Target: ribbon-helix-helix protein, CopG family, from unclassified Candidatus Bathyarchaeota (possibly a single domain of the protein).

Target sequence: MQKTAERLVVPVRFSRSEIEKIDKTVERLGLKSRSELIREATEKYIQEAGSLKVIEIRDNVSLQEAKAEILAYLRHHKEAETFDIANDLRLDLDLTVRALKELWEEGKVS

Starting nanobody, numbered sequentially along the chain: QVKLEESGGGSVQTGGSLRLTCAASGRTFSKLEMGWFRQAPGKEREFVSGISLDGGRTGYADSVKGRFTISRDNAKNTVDLQMNSLKPEDTAIYYCAALVFKLGSGRSGIRFYWGQGTQVTVSS

A model of the two together, with the target as the first chain:
Amino acid sequence: MQKTAERLVVPVRFSRSEIEKIDKTVERLGLKSRSELIREATEKYIQEAGSLKVIEIRDNVSLQEAKAEILAYLRHHKEAETFDIANDLRLDLDLTVRALKELWEEGKVS
Amino acid sequence: QVKLEESGGGSVQTGGSLRLTCAASGRTFSKLEMGWFRQAPGKEREFVSGISLDGGRTGYADSVKGRFTISRDNAKNTVDLQMNSLKPEDTAIYYCAALVFKLGSGRSGIRFYWGQGTQVTVSS
């Protein structure tokens, strides 16, 4: 069975300044068209939206602050993945994993 | 009990690539969050990459973003780390890790399981 190769038209409006930025980017990247840029940008955004950045990751949360928040979180959430903890607390994943590992080593989670 | 066994380590030159594989046994693999950590001599073990139960979410330390790719195969009970554009700073022992949330206990609990590690050495 052959997959469809059909492409559909989706009309979109851009402001003049947006079009200027698009055209400059098409030239800078050596792309063939506005449509190529738009398709590639859309595909990239969709690929990255698996954990959609609907939330803002907080800056300047210390490891000790993260540990305290995670302990409080775990008292109320018995079935959470590390990714859920990071998302719900708006923490960077690396910081979340480091905090969880330290809590485990200290015996505060088991 | 979870047993983790790493493979694929070795020596490469700067700019080279390696693929690490971790084979897991002993528990239902689809219930394990999996990840990779590394430890250079004289440094603390640091997070490299993690992958959710179904593989739909992945995360990376800033130092490896864009160069390393984590993936899992729940049918083979493996997790892989594809390491591209390697640098001398990537030299370390790489550890596979599994994170288990205890279900049904009535309280939150997590447990880390570690492999024995595999050496990666990147020369200039």

All structures and outcomes described here were predicted by computation, and none was measured.

## Variant 1: S108P

With S108P in CDR3, the nanobody was expected to be a much stronger binder. The serine had only grazed the target, whereas proline rested against the target's helical L74 and R75, and its backbone hydrogen-bonded with target S110. Nearby, binder F101 picked up target L100, and binder L103 reached target L74 and H77. Proline adds a nonpolar ring and restricts the backbone, which may have settled the loop against this surface. This became the working design.

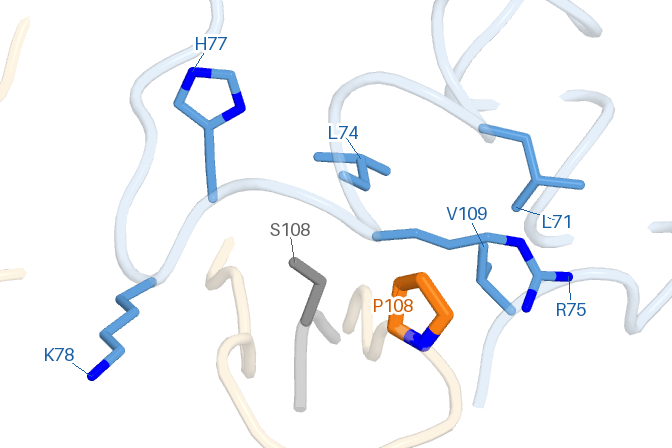
S108P near target L74, R75 and V109, with the old side chain in gray, the new one in orange and target residues in blue. Each close-up shows one of several predicted models, with close polar atoms joined by dashes; the text follows the consensus of the predictions, so the two can differ.

## Variant 2: F112W

The CDR3 replacement F112W left predicted binding about where it was. Tryptophan lay against target L100, K101 and W104, just as phenylalanine had, so the larger ring found no new partner. The working design kept F112.

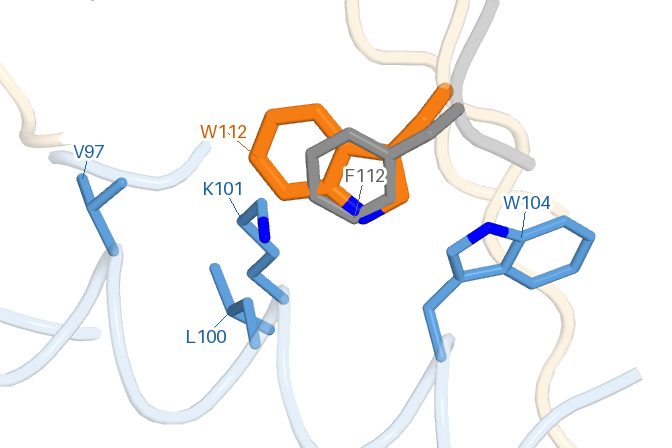
F112W beside target L100, K101 and W104.

## Variant 3: I51M, P108D, F112D

Combining I51M in CDR2 with P108D and F112D in CDR3 gave what was expected to be a far weaker binder. No reliable complex could be modelled. Binder I51 had hardly met target F83, but P108 and F112 had both covered largely nonpolar surfaces, where a charged aspartate is costly to bury. That is a plausible cause, though no single replacement could be blamed. All three were dropped.

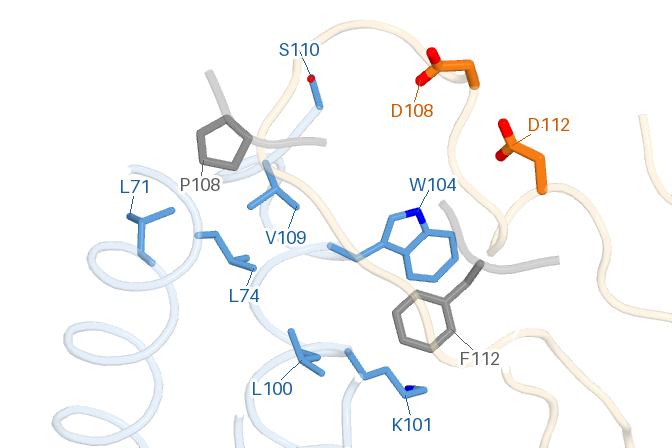
P108D and F112D, laid onto the earlier design's pose, near target L74, L100, W104 and V109.

## Variant 4: R57Y

R57Y, in CDR2, was predicted to weaken binding sharply. Arginine had formed salt bridges with target E81 and D84 while lying against F83, and with tyrosine the binder found no dependable placement. An aromatic ring might suit F83, but it probably could not reproduce arginine's pairing with the acids. R57 stayed.

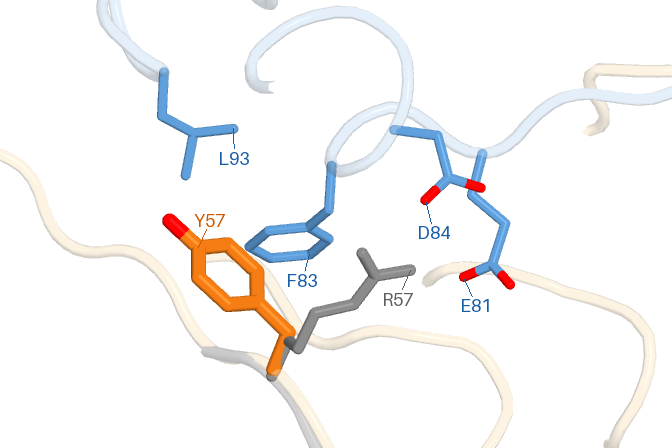
R57Y, laid onto the earlier design's pose, with target E81, F83 and D84.

## Variant 5: L99Y

A weaker binder was expected from L99Y in CDR3. Leucine had brushed target T82 and L100, and tyrosine made similarly faint contact with T82 and V97. Although binder I110 gained target L100, binder F101 lost it, and binder L103 left target L74 and H77. The bulkier ring seemed to undo packing that had arrived with P108, and it was not kept.

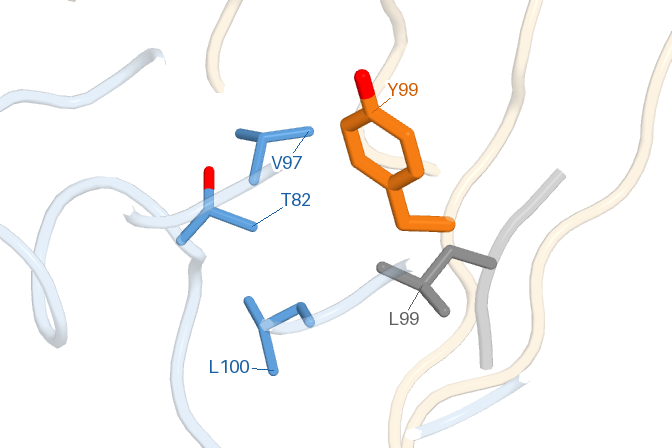
L99Y among target T82, V97 and L100.

## Variant 6: G109R

The variant carrying G109R in CDR3 was expected to be a stronger binder. Arginine itself only skimmed target V109 and S110, little more than glycine had done. Binder I110, however, gained a hydrogen bond between its backbone and that of target V109. In exchange, the equivalent bond from binder P108 to target S110 disappeared, as did the packing of binder R107 on target S110 and binder I110 on target L74. The benefit may have come from a shift in how the loop met the target's C-terminus. R109 joined the working design.

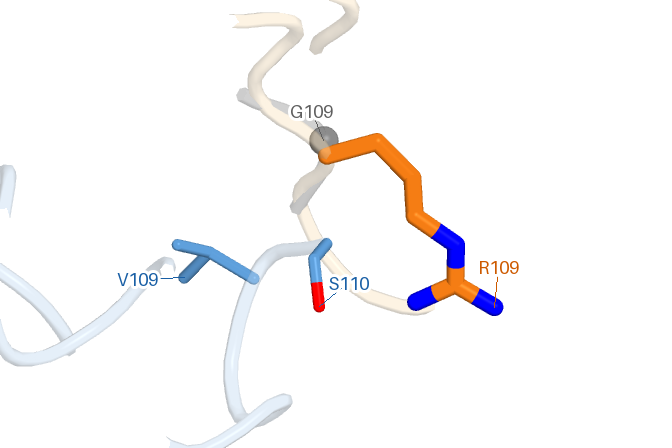
G109R next to target V109 and S110.

## Variant 7: G50V, F101I, R107A

Together, G50V in CDR2 and F101I and R107A in CDR3 made for a weaker predicted binder. Valine added packing against target F83 and L93, but framework F47 lost target L93. Isoleucine kept target L74, A80, I85 and L100 and gained a backbone hydrogen bond with A80, while giving up E81 and T82. Alanine lost the arginine's hydrogen bond to the backbone of target G107. These effects could not be separated, and the working design was unchanged.

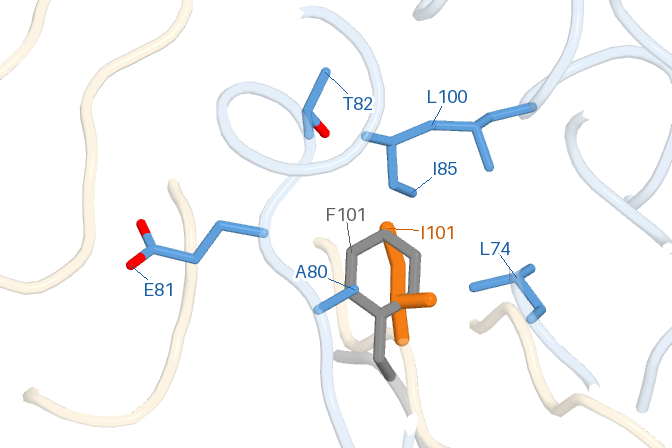
F101I with target L74, A80, E81, T82, I85 and L100.

## Variant 8: F112W

Tried again, now with R109 present, F112W was expected to give a much weaker binder. Both rings contacted target K101 and W104, and the only other difference was added packing of binder R109 against target S110. The contacts did not explain the drop. F112 was retained.

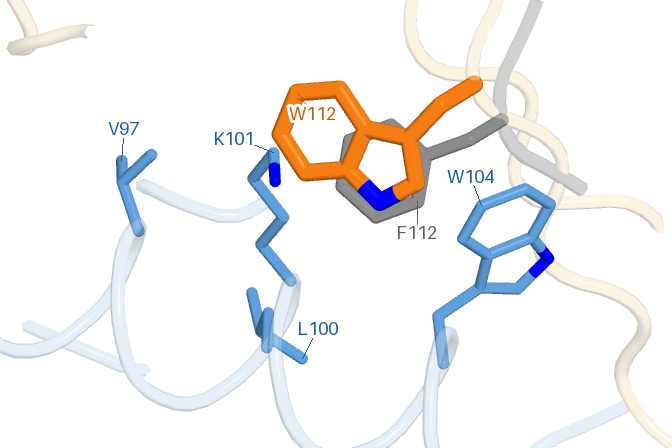
F112W alongside target V97, L100, K101 and W104.

## Variant 9: S30E, R107E, F112M

Predicted binding fell steeply with S30E in CDR1 plus R107E and F112M in CDR3. Position 30 stayed clear of the target, and methionine still met target K101 and W104. Glutamate at 107 lost the hydrogen bond to target G107. Binder I110 regained target L74 but lost its backbone bond with V109, while binder F47 and F101 lost target D94 and T82, respectively. The loosening was widespread and could not be traced to one replacement, and the set was discarded.

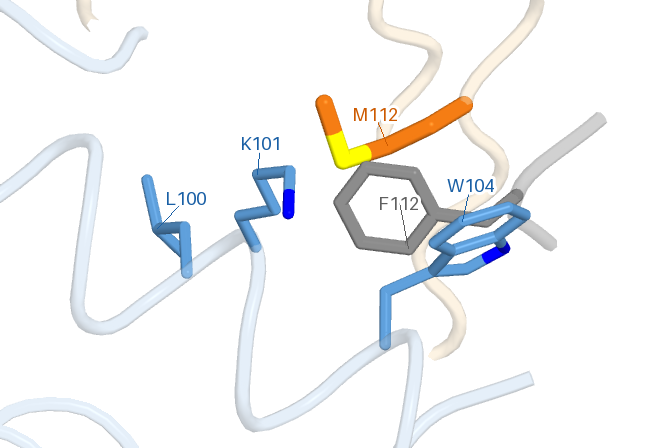
F112M beside target L100, K101 and W104.

## Variant 10: R57K

R57K in CDR2 was expected to produce a far weaker binder. Although lysine preserved the positive charge, no convincing complex emerged. Arginine's flat guanidinium group reaches farther and offers more hydrogen bond donors, which may be what let it span target E81 and D84 while resting on F83. The working design kept R57.

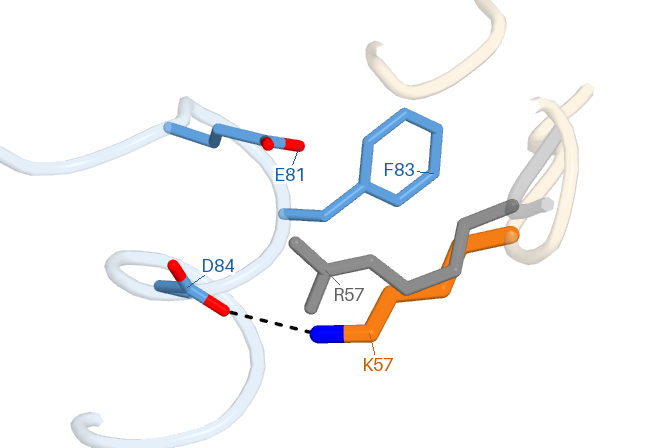
R57K near target E81, F83 and D84.

## Variant 11: R57M

At the same position, R57M also meant a much weaker predicted binder. Its placement on the target was uncertain. Methionine is long and could in principle cover target F83, but it cannot form salt bridges with E81 or D84, and it was set aside. Taken with tyrosine and lysine, this suggested that the site needed arginine's charge and shape together.

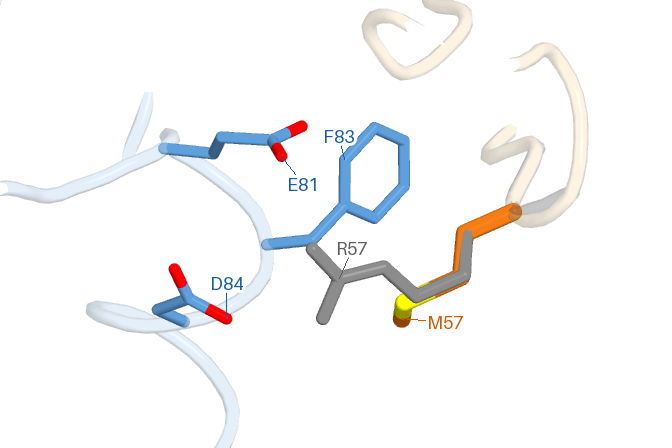
R57M, laid onto the earlier design's pose, near target E81, F83 and D84.

## Variant 12: L53R, F101L, G104E

With L53R in CDR2 and F101L and G104E in CDR3, the nanobody was expected to bind about as well as the working design. R53 kept the leucine's contacts with target E81 and added salt bridges to E79 and E81. L101 gained a backbone hydrogen bond with target A80 but no longer reached L74, T82 or I85. E104 made no lasting contact, and binder L103 exchanged target L74, E79 and A80 for R75. Better charge pairing may have offset poorer packing. None of the three was adopted here.

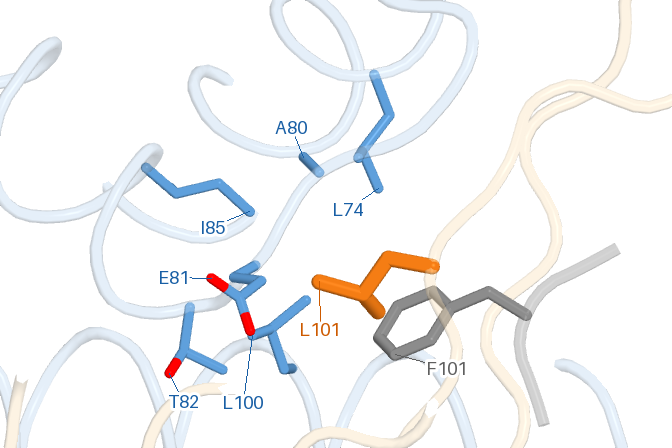
F101L among target L74, A80, E81, T82, I85 and L100.

## Variant 13: L53R, D54S, F112W

L53R and D54S in CDR2, joined by F112W in CDR3, yielded what was expected to be a stronger binder. R53 added a salt bridge to target E81. Position 54 had no steady contact either way, though serine removed a negative charge from a loop facing an acidic patch. W112 reached target L100 as well as K101 and W104, and binder I110 gained a backbone hydrogen bond to target W104. Since F112W alone had been strongly unfavorable on this same working design, the gain appeared to depend on its CDR2 companions. All three were carried forward.

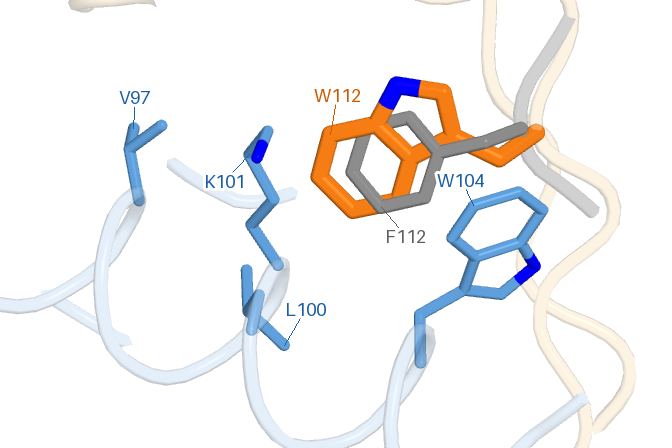
F112W, with the old binder laid onto the new pose, beside target L100, K101 and W104.

## Variant 14: S54A

Little change in binding was predicted for S54A in CDR2. Neither residue held a steady contact with the target, suggesting that the hydroxyl mattered little. Binder R107 lost a hydrogen bond to the backbone of target S110 at no evident cost. The working design kept serine.

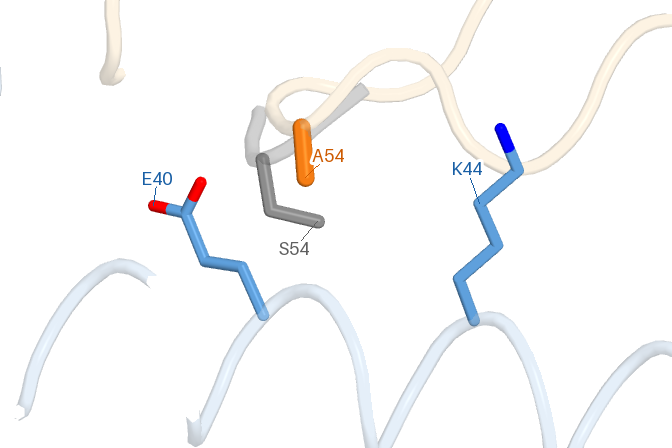
S54A shown with target E40 and K44.

## Variant 15: F101V

The CDR3 replacement F101V was expected to make the nanobody a much weaker binder. Phenylalanine had spread across target L74, A80, E81, T82, I85 and L100. Valine packed only against L74, with a new backbone hydrogen bond to A80, and binder L103 shifted from target L74 and E79 toward R75 and K78. Valine was probably too short to fill this hollow, so F101 remained.

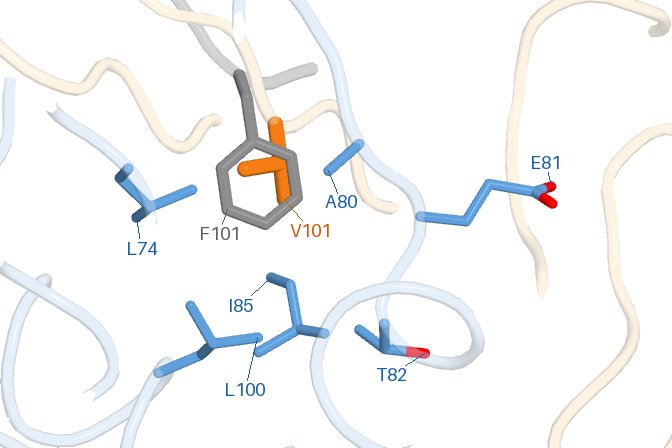
F101V with target L74, A80, E81, T82, I85 and L100.

## Variant 16: G59E

Predicted binding dropped sharply with G59E in CDR2. Glycine had sat just within reach of target F83 and L93, and with glutamate no trustworthy complex was obtained. A long, charged side chain probably fit poorly against these nonpolar residues. G59 was kept.

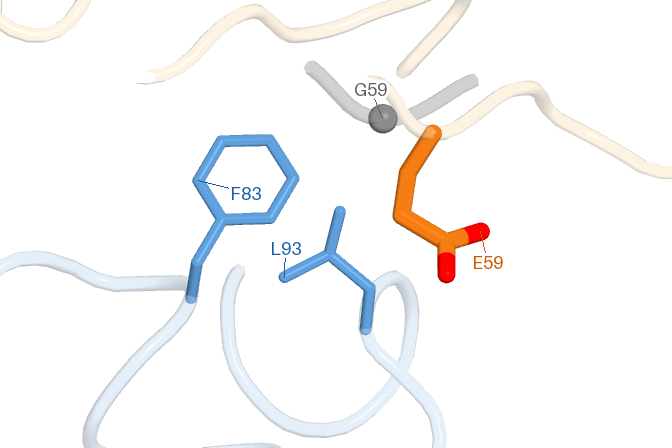
G59E facing target F83 and L93.

## The resulting design and its interface

The best design overall was variant 13, carrying L53R, D54S, S108P, G109R and F112W. Its complex was modelled with confidence, and it was expected to be a much stronger binder than the starting nanobody.

Final sequence: QVKLEESGGGSVQTGGSLRLTCAASGRTFSKLEMGWFRQAPGKEREFVSGISRSGGRTGYADSVKGRFTISRDNAKNTVDLQMNSLKPEDTAIYYCAALVFKLGSGRPRIRWYWGQGTQVTVSS

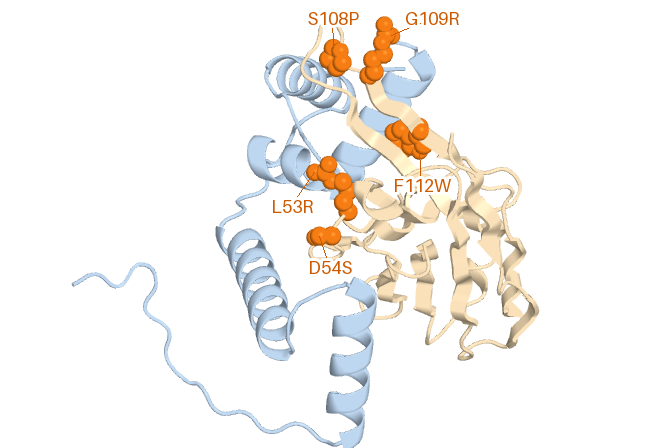
The final complex, with the target in pale blue, the binder in pale orange and side chains that differ from the start as orange spheres.

The predictions favored arginine facing the target's acidic patch. Binder R57, pairing with target E81 and D84, tolerated none of the replacements tried. R53 also paired with E81, though its benefit was never isolated.

They also favored broad nonpolar coverage: phenylalanine at binder 101 between target L74, A80, I85 and L100, proline at 108 against target L74 and R75, and leucine at 103 beside them. An aromatic residue at 112 suited target K101 and W104, with tryptophan's value depending on the rest of the design. Binder R107, R109 and I110 hydrogen-bonded to the backbone of the target's C-terminus. Binder E33 on target T82 and framework F37, F47 and W114 along target L93 to K101 also carried the interface, but were never varied.

The predictions argued against shrinking binder 101 to valine, enlarging 99 to tyrosine, or putting glutamate at 59. Acidic residues at 107, 108 and 112 also looked unfavorable, though they were tested only in combinations.